Scientist: The target is a DUF1652 domain-containing protein from Pseudomonas, and the binder is a nanobody. Residues in each are numbered sequentially along the chain shown.
Target sequence: MAKMPLKVAVLHIRQYFQPLVVNITPLTSRTMDVTLLDPKTGESVTLQAIPCRRMISPAELFQLINLIESQAEARMPSVFSSHFVNKLHQL
Starting nanobody sequence: QVQLVETGGGSVQAGDSLTLSCAASERLLGVLKEGWYRQVPGKEREPVAALSVSAGRTNYADSVEGRFTISRDNAKNTMYLRMSSLKPEDTAVYYCAALVITPGGYLKDYWGQGTQVTVSS

A model of the two together, with the target as the first chain:
């Protein structure tokens, strides 16, 4: 089985979004809040009620990362436009 | 395994244009982001341009904004970096890279071998 616990998926999500600081707050068994913070400026955005599952497949992790990035960019575009030609290797 | 291969590097004069290509030896699945990096000897590799799958979003380093364009031809499984108005400061080895979620559920990056771009005054 290729599925992973949500806690493991969160580690990958945090890695993907560096240098932004990601904080995840589970709300229900199927939703969570996701906060992204720019440590340089203190600017942050909280994405509410992001869908999640206790066990996450690789395809679901891919979709989840894309969802978070798309919503965060829509809310906080300056953070994503100014420096997120990110180091891929830093992951 | 999968290999990324850069082509299109070379020597040009300041003000010229050059297009780099990056082809994968096999189709990559789970690609989150693709991009170009460059390295001048004695300095760290720095990001130049990136393409994010989620929004079709492109990002550029400030030093190349307005001069470079990243794009992708999905039919050819090839990514491009069009560089215009080249300056001597753009001289570097250029690397393409891809960030994926593997079938095992991990983030993994793939890198090409690099192609030299030299811009003379």
């Amino acid at each position: 089985m290729a599925k992973m616990p949500l806690k493991v998926a969160v580690l990958h999500i945090r890695q993907y979004f560096q240098p932004l600081v990601v904080n995840i707050t589970p709300l229900t068994s199927r939703t969570m809040d996701v906060t992204l913070l720019d440590p340089k400026t203190g600017e942050s955005v909280t994405l509410q009620a992001i869908p999640c599952r206790r066990m996450i497949s690789p395809a679901e992790l891919f979709q989840l990362i894309n969802l978070i990035e798309s919503q965060a960019e829509a809310r906080m575009p300056s953070v994503f436009s100014s420096h997120f030609v990110n180091k891929l290797h830093q992951l | 395994q999968v290999q990324l291969v850069e082509t299109g590097g070379g020597s040009v004069q300041a003000g010229d244009s050059l297009t780099l290509s990056c082809a994968a030896s096999e189709r990559l699945l789970g690609v989150l982001k693709e991009g170009w990096y460059r390295q001048v000897p004695g300095k760290e590799r720095e990001p130049v341009a990136a393409l994010s799958v989620s929004a079709g979003r492109t990002n550029y380093a400030d030093s190349v904004e307005g001069r470079f364009t990243i794009s992708r031809d999905n039919a050819k499984n090839t990514m491009y970096l069009r560089m215009s108005s080249l300056k001597p400061e753009d001289t570097a080895v250029y690397y393409c890279a891809a960030l994926v979620i593997t079938p095992g559920g991990y983030l993994k990056d793939y890198w090409g071998q690099g192609t030299q771009v030299t811009v003379s005054s």
The structures and binding effects discussed here all come from structure-based computation, and none has been measured. The baseline is always the best design so far. The first variant carries methionine in place of Leu32, in CDR1, and valine in place of Tyr106, in CDR3. How does it fare?

Colleague: It is inferior by the score, so the baseline stays as it was. Binder Leu32 rests against target Tyr16, Phe62 and Ile65, and methionine keeps those same neighbors. Residue 106 only grazes target His12, before and after. Elsewhere, Ala50 loses its packing on Val85 while Asp109 gains some on Leu91. These small shifts don't clearly explain the loss, and the two mutations can't be separated.

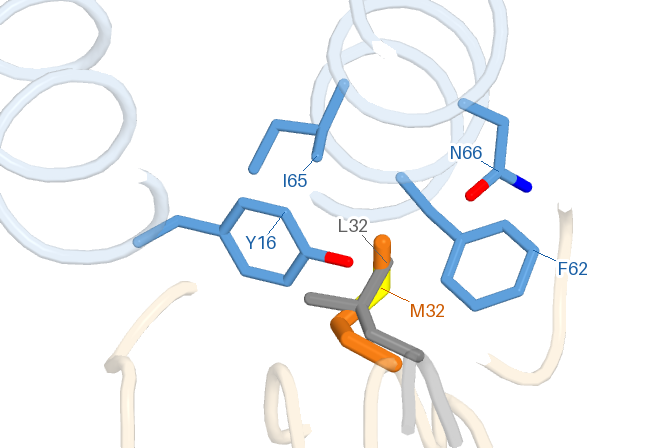
Methionine (orange) in place of binder Leu32 (gray), with target residues Tyr16, Phe62, Ile65 and Asn66 in blue. Dashes in these pictures mark polar contacts in a single prediction; the description keeps to bonds found in a majority of the models.

Scientist: Next, two neighbors in CDR3 change together: valine in place of Gly105 and arginine in place of Tyr106. What happens?

Colleague: The calculation strongly disfavors this variant, and neither mutation is kept. In the baseline, the backbone of Gly105 hydrogen-bonds to target His12, while Tyr106 has little contact with it. The model finds no reliable placement for the variant, so its new contacts can't be read. A side chain at 105 may crowd a spot where glycine has none, but this pair alone can't show which mutation does the harm.

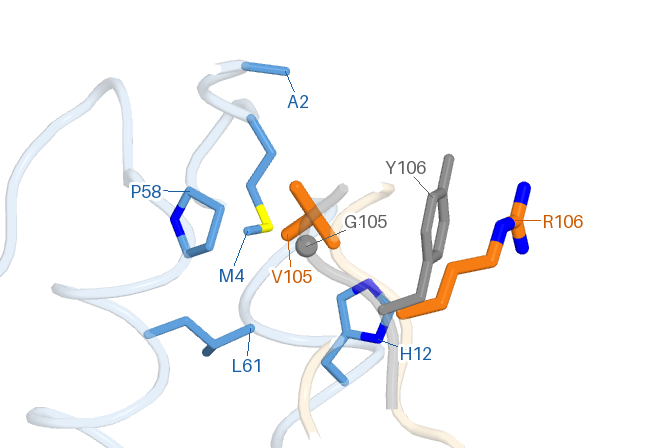
Valine in place of Gly105 and arginine in place of Tyr106, with target residues Ala2, Met4, His12, Pro58 and Leu61.

Scientist: Staying in CDR3, consider tyrosine in place of Ile101, as a single mutation.

Colleague: A large predicted loss, so Ile101 remains. That isoleucine packs against target Pro58, Leu61, Phe62 and Ile65, a largely nonpolar patch. With tyrosine, the prediction no longer settles on a trustworthy arrangement. The likely reason is size: a bulky aromatic ring may not fit where the smaller isoleucine sits.

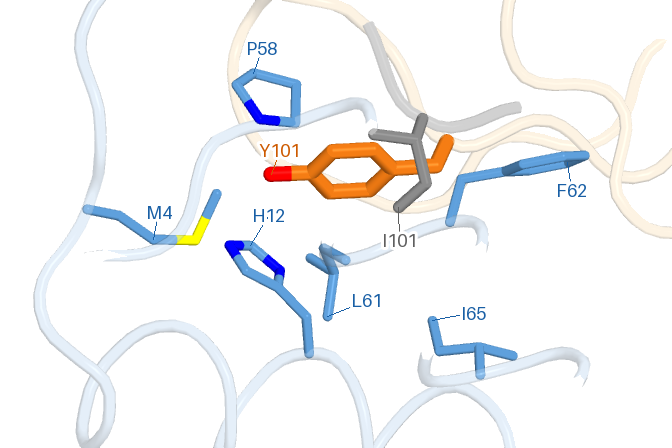
Tyrosine in place of Ile101, with target residues Met4, His12, Pro58, Leu61, Phe62 and Ile65.

Scientist: And leucine in place of the same Ile101?

Colleague: This variant is superior by the score, and Leu101 joins the baseline. Leucine still packs on target Leu61 and Phe62, though the modelled contacts with Pro58 and Ile65 drop out. It is as nonpolar as isoleucine and similar in size, so it plausibly suits the same patch. Why it should do better is not evident from the contacts, which look slimmer than before.

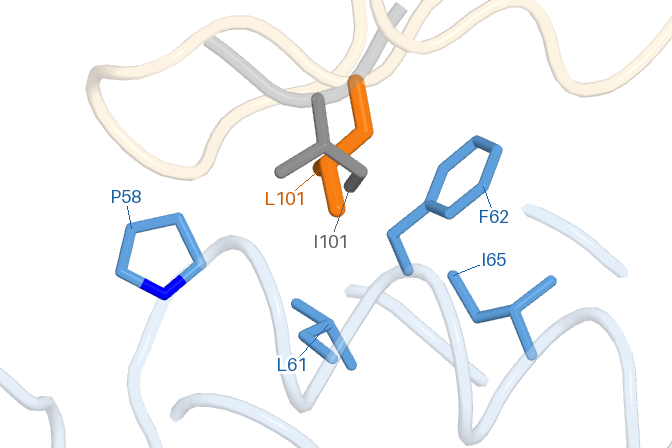
Leucine in place of Ile101, with target residues Pro58, Leu61, Phe62 and Ile65.

Scientist: On that baseline, the next variant pairs arginine in place of Gly30, in CDR1, with methionine in place of Arg57, in CDR2.

Colleague: It is predicted to bind more tightly, and both mutations are carried forward. Gly30 hardly meets target Phe62, whereas Arg30 lies along Pro58, Ala59 and Phe62. Arg57 packs on Glu73 and hydrogen-bonds to the backbone of Pro77. Met57 gives up that bond and packs on Glu69, Glu73 and Phe80. Ser54 also loses its hydrogen bond to Glu69. The added nonpolar contact with Phe80 may help offset the losses, but the gain belongs to the pair.

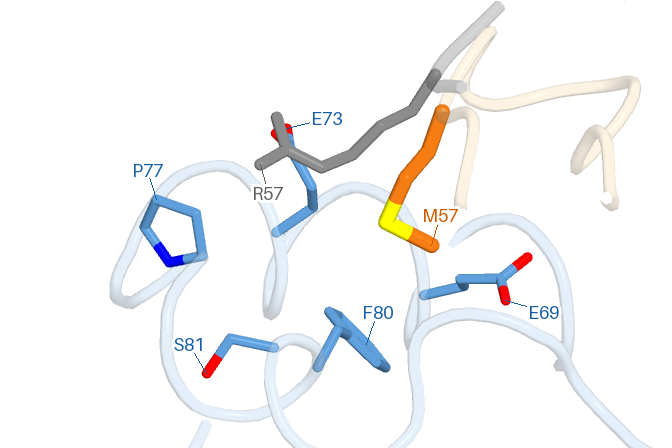
Methionine in place of Arg57, with target residues Glu69, Glu73, Pro77, Phe80 and Ser81.

Scientist: What about glycine in place of Ser52, in CDR2?

Colleague: The modelled interface deteriorates, and Ser52 stays. Its side chain hydrogen-bonds to target Glu69, while Gly52 holds no steady contact with the target. Arg30 also loses its packing on Pro58. Since this is a single mutation, the predicted loss can be assigned to it, probably because glycine has no side chain with which to engage the acidic Glu69.

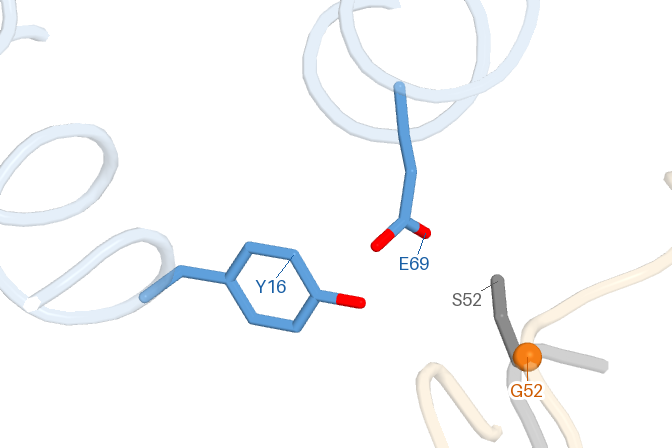
Glycine in place of Ser52, with target residues Tyr16 and Glu69.

Scientist: Now serine in place of Lys33, in CDR1, together with tyrosine in place of Leu107, in CDR3.

Colleague: By the score it is far inferior, and the baseline is unchanged. Lys33 forms a salt bridge with target Glu69 and packs on Tyr16, while Leu107 packs on Gln15 and Tyr16. The variant has no dependable modelled pose, so its replacement contacts are unknown. Uncharged serine cannot keep the salt bridge, which may account for part of the drop. How much comes from tyrosine at 107 is left open.

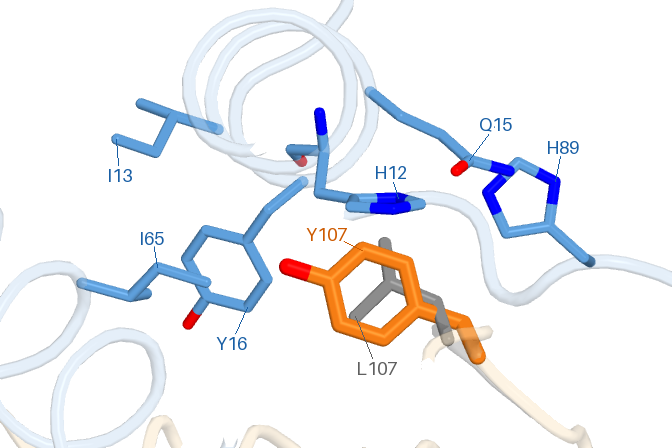
Tyrosine in place of Leu107, laid onto the earlier design's pose, with target residues His12, Ile13, Gln15, Tyr16, Ile65 and His89.

Scientist: Valine in place of Gly105 has appeared only alongside a change at 106. How does it do alone?

Colleague: It is heavily disfavored by the calculation, so Gly105 stays. This time the variant can be examined: Val105 packs on target Met4, His12 and Pro58, but the backbone hydrogen bond to His12 is gone. Further off, Ser52 loses its hydrogen bond to Glu69, Met57 its packing on Phe80, and Leu99 its packing on Tyr16. Valine's bulk probably displaces the loop, and the extra nonpolar contact doesn't compensate.

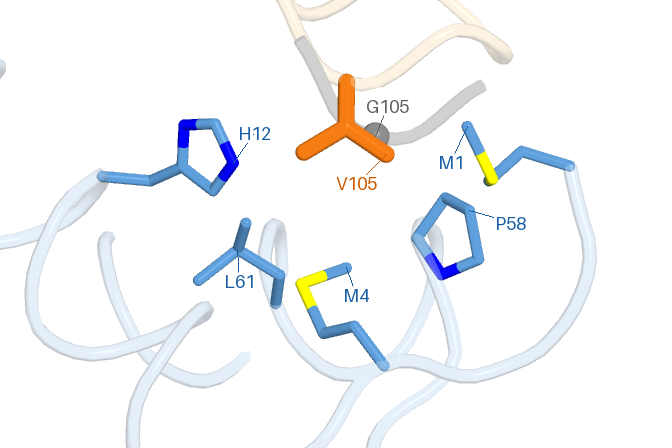
Valine in place of Gly105, with target residues Met1, Met4, His12, Pro58 and Leu61.

Scientist: The next variant has tyrosine in place of Ser54, in CDR2, and serine in place of Tyr106, in CDR3.

Colleague: A predicted gain, so Tyr54 and Ser106 both enter the baseline. Ser54 packs on target Asn66 alone, while Tyr54 covers Asn66 and Ser70. Residue 106 touches His12 only lightly in either form. The larger tyrosine's wider reach is the visible difference and may underlie the improvement, although the mutations weren't tried separately.

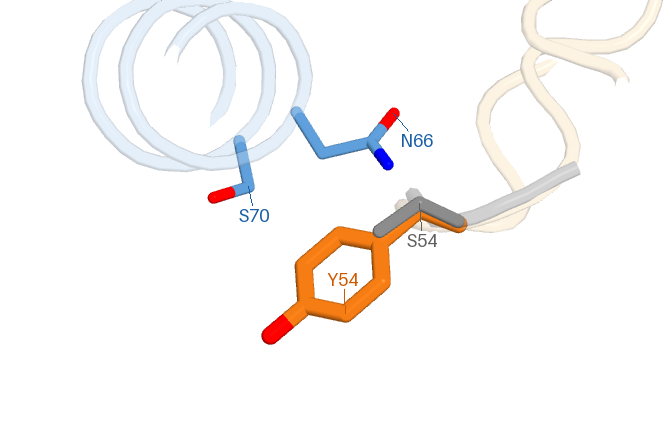
Tyrosine in place of Ser54, with target residues Asn66 and Ser70.

Scientist: Suppose CDR2 now takes serine in place of Tyr54 and arginine in place of Met57.

Colleague: The modelled interface deteriorates badly, and Tyr54 and Met57 are retained. Ser54 packs on and hydrogen-bonds to target Asn66 but no longer reaches Ser70. Arg57 forms a salt bridge with Glu73 yet gives up packing on Glu69 and Phe80. The whole pose shifts: Lys33 leaves Val85, Pro47 and Ala50 leave Phe84, and Tyr37 gains packing on Leu88. The new charge pairing apparently doesn't repay the lost packing, though the two mutations remain entangled.

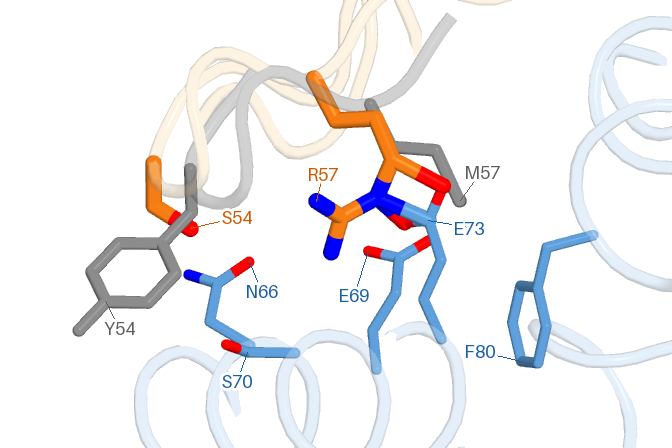
Arginine in place of Met57 and serine in place of Tyr54, with target residues Asn66, Glu69, Ser70, Glu73 and Phe80.

Scientist: In CDR1, try tyrosine in place of Arg30 plus phenylalanine in place of Val31.

Colleague: It is predicted to bind much more weakly, so neither is adopted. The contacts don't explain this. Arg30 packs on target Phe62, and Tyr30 adds Pro58 and Ala59. Residue 31 stays at the edge of Phe62 either way. Lys33 gains a hydrogen bond to Tyr16, Tyr37 packs on Leu88, and Asn59 packs on Ser81. The one listed loss is Tyr54's packing on Ser70. More contact, evidently, isn't always a better score.

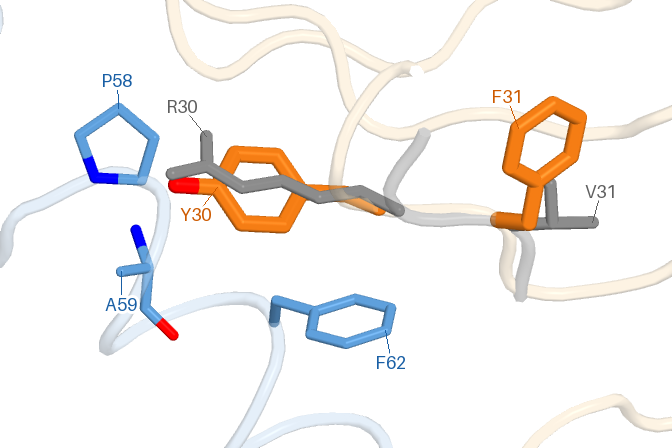
Tyrosine in place of Arg30 and phenylalanine in place of Val31, with target residues Pro58, Ala59 and Phe62.

Scientist: What of isoleucine in place of Leu32, in CDR1, with alanine in place of Leu107, in CDR3?

Colleague: There is a large predicted loss, and both leucines stay. Leu32 packs on target Tyr16, Phe62 and Ile65, and Leu107 on Gln15 and Tyr16. No firm pose emerges for the variant. Alanine is much smaller than leucine, so it probably covers less of Tyr16, but the result doesn't divide the blame between the positions.

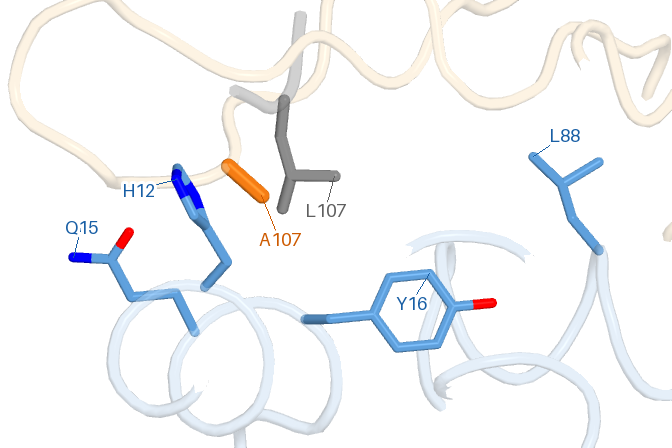
Alanine in place of Leu107, with target residues His12, Gln15, Tyr16 and Leu88.

Scientist: Then arginine in place of Met57, in CDR2, combined with valine in place of Gly105, in CDR3?

Colleague: Far inferior by the score, leaving the baseline alone. Arg57 gains a salt bridge with target Glu73 and touches Ala74, but loses Glu69 and Phe80. Val105 packs on Met4, His12, Pro58 and Leu61 without the backbone hydrogen bond to His12. The pose moves, costing Lys33 its packing on Tyr16 and Val85, and Ser52 its hydrogen bond to Glu69. New packing by Tyr37, Pro47 and Leu99 doesn't rescue it. Valine at 105 was already very costly alone, so it probably contributes here; arginine's share is unclear.

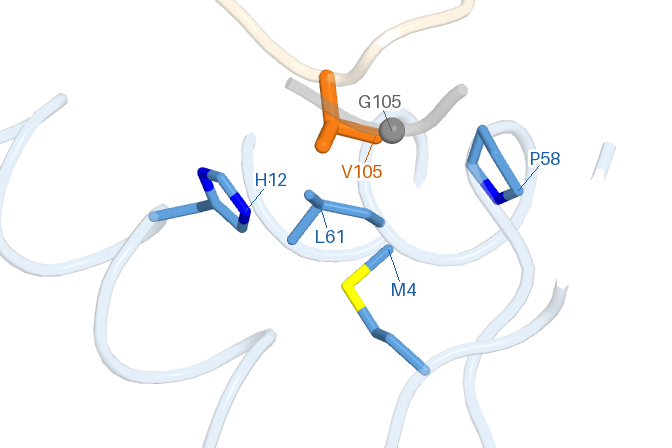
Valine in place of Gly105, with target residues Met4, His12, Pro58 and Leu61.

Scientist: Two more CDR1 mutations come together: valine in place of Leu32 and alanine in place of Gly35.

Colleague: The calculation disfavors them by a wide margin, and the baseline holds. Leu32 packs on target Tyr16, Phe62 and Ile65; Gly35 only brushes Val85. The variant's placement is too uncertain to read. Valine is shorter than leucine and may fill that nonpolar site less well, but alanine at 35 could also matter.

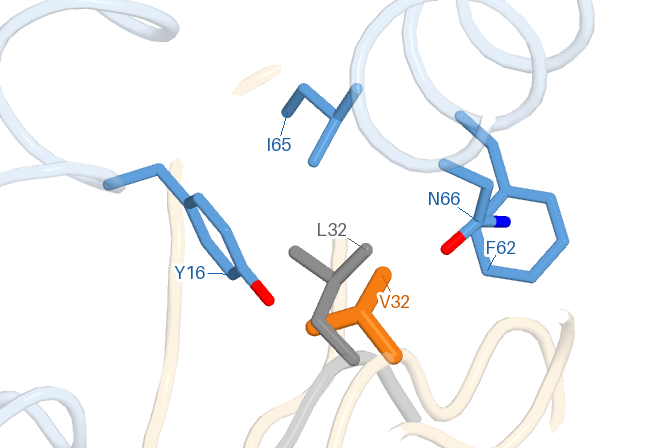
Valine in place of Leu32, with target residues Tyr16, Phe62, Ile65 and Asn66.

Scientist: How about asparagine in place of Arg30, in CDR1, and valine in place of Leu101, in CDR3?

Colleague: The score is essentially unchanged, so the baseline keeps Arg30 and Leu101. Asn30 still packs on target Phe62. Val101 stays on Pro58 and Phe62 but gives up Leu61. Meanwhile, Tyr37 and Ala97 gain packing on Leu88, and Leu107 on His12. Those gains may balance the loss, or the two mutations may offset each other.

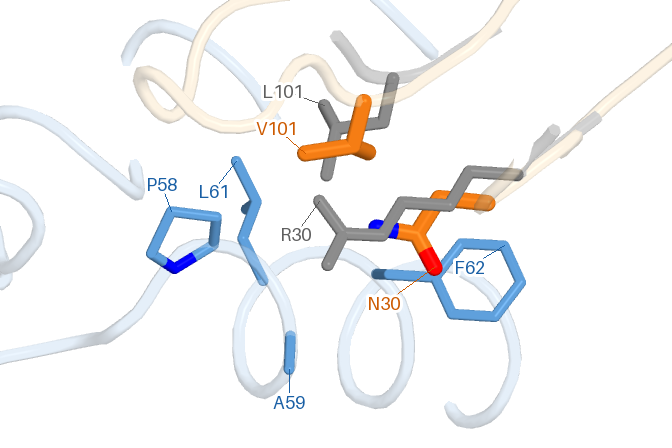
Valine in place of Leu101 and asparagine in place of Arg30, with target residues Pro58, Ala59, Leu61 and Phe62.

Scientist: In CDR2, what if glycine stands in place of both Ser52 and Asn59?

Colleague: The predicted loss is large, and both residues stay. Ser52's hydrogen bond to target Glu69 disappears, as do those from Asn59's side chain to the backbone of Phe80 and His83. The pose shifts, and Tyr37 loses its hydrogen bond to the backbone of Val85. Lys33 gains one to the backbone of Phe84, which is not enough. Glycine lacks the polar side chains these bonds need, a likely cause. Gly52 alone was a milder loss, so Gly59 may add to the damage.

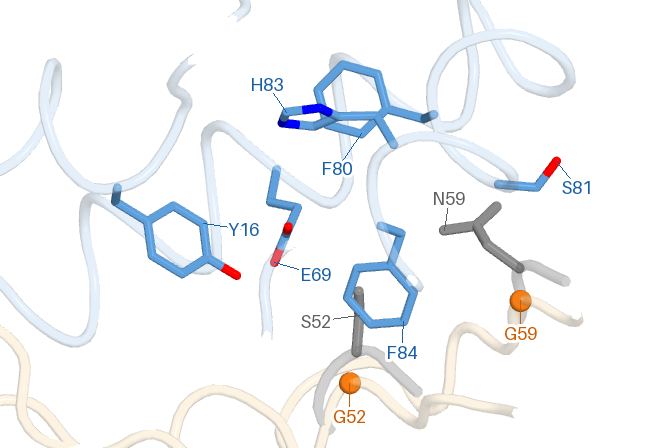
Glycine in place of Asn59 and of Ser52, with target residues Tyr16, Glu69, Phe80, Ser81, His83 and Phe84.

Scientist: And serine in place of Tyr54, in CDR2, with tyrosine in place of Asp109, in CDR3?

Colleague: This variant is predicted to bind far more weakly, so neither mutation is kept. Ser54 hydrogen-bonds to target Asn66 but loses Ser70. Asp109 packs on Leu88 and hydrogen-bonds to its backbone; Tyr109 bonds to the backbone of Lys87 instead and spreads over Leu88, Gln90 and Leu91. Met57 also loses Phe80, and Asn59 its bond to the Phe80 backbone. The smaller serine's shorter reach may contribute, but the pair hides each mutation's share.

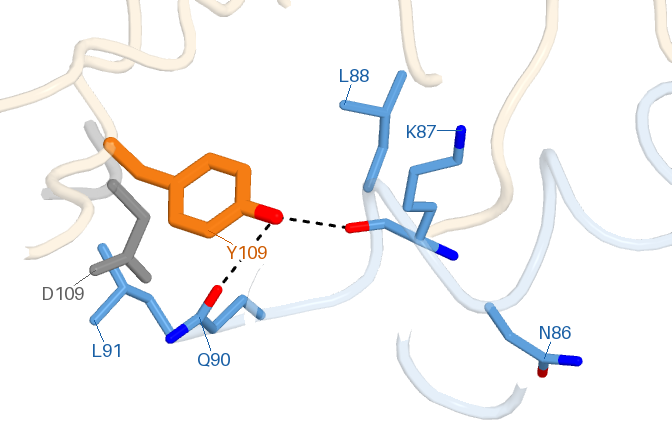
Tyrosine in place of Asp109, with target residues Asn86, Lys87, Leu88, Gln90 and Leu91.

Scientist: Which design stands as the overall best?

Colleague: The baseline carrying Arg30, Tyr54, Met57, Leu101 and Ser106. It is far superior to the starting design by the score, and its modelled interface is confident.
Final nanobody sequence: QVQLVETGGGSVQAGDSLTLSCAASERLLRVLKEGWYRQVPGKEREPVAALSVYAGMTNYADSVEGRFTISRDNAKNTMYLRMSSLKPEDTAVYYCAALVLTPGGSLKDYWGQGTQVTVSS

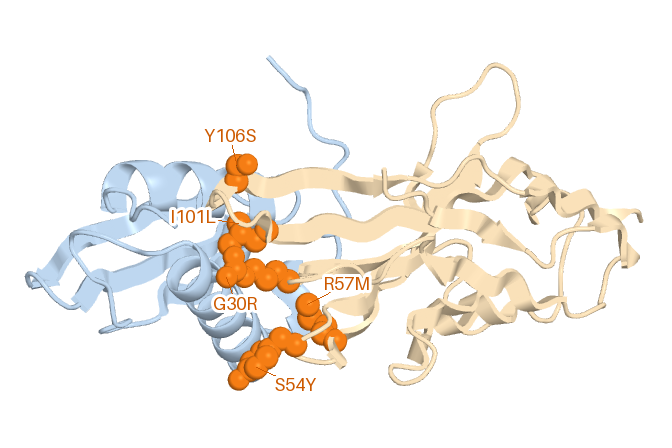
The whole final complex, with the target in pale blue, the nanobody in pale orange and the side chains that differ from the start as orange spheres.

Scientist: What, then, does this target want from a binder?

Colleague: The predictions favor nonpolar side chains of moderate size against the patch around target Tyr16, Pro58, Leu61, Phe62 and Ile65. At 101, leucine beats isoleucine, tyrosine is very costly, and valine is tolerated alongside Asn30. Leucine is the safest choice at 32 and 107, though every alternative there came with a second mutation.

Gly105 is the clearest position to leave alone, since valine there is harmful even by itself. Near the acidic Glu69, Ser52 earns its place through a hydrogen bond. Lys33 offers a salt bridge and Asn59 bonds to the target's backbone, but support for keeping them comes only from paired mutations. The same caution applies to Asp109 beside Leu88.

At 54 and 57, tyrosine and methionine are favored for reaching Ser70 and Phe80, again on paired evidence. Arginine at 57 can meet Glu73, yet that attraction alone doesn't secure a better score. At 30, arginine is a reasonable choice, while tyrosine together with Phe31 is best avoided. Above all, the predictions favor keeping the overall pose intact over adding contacts one at a time.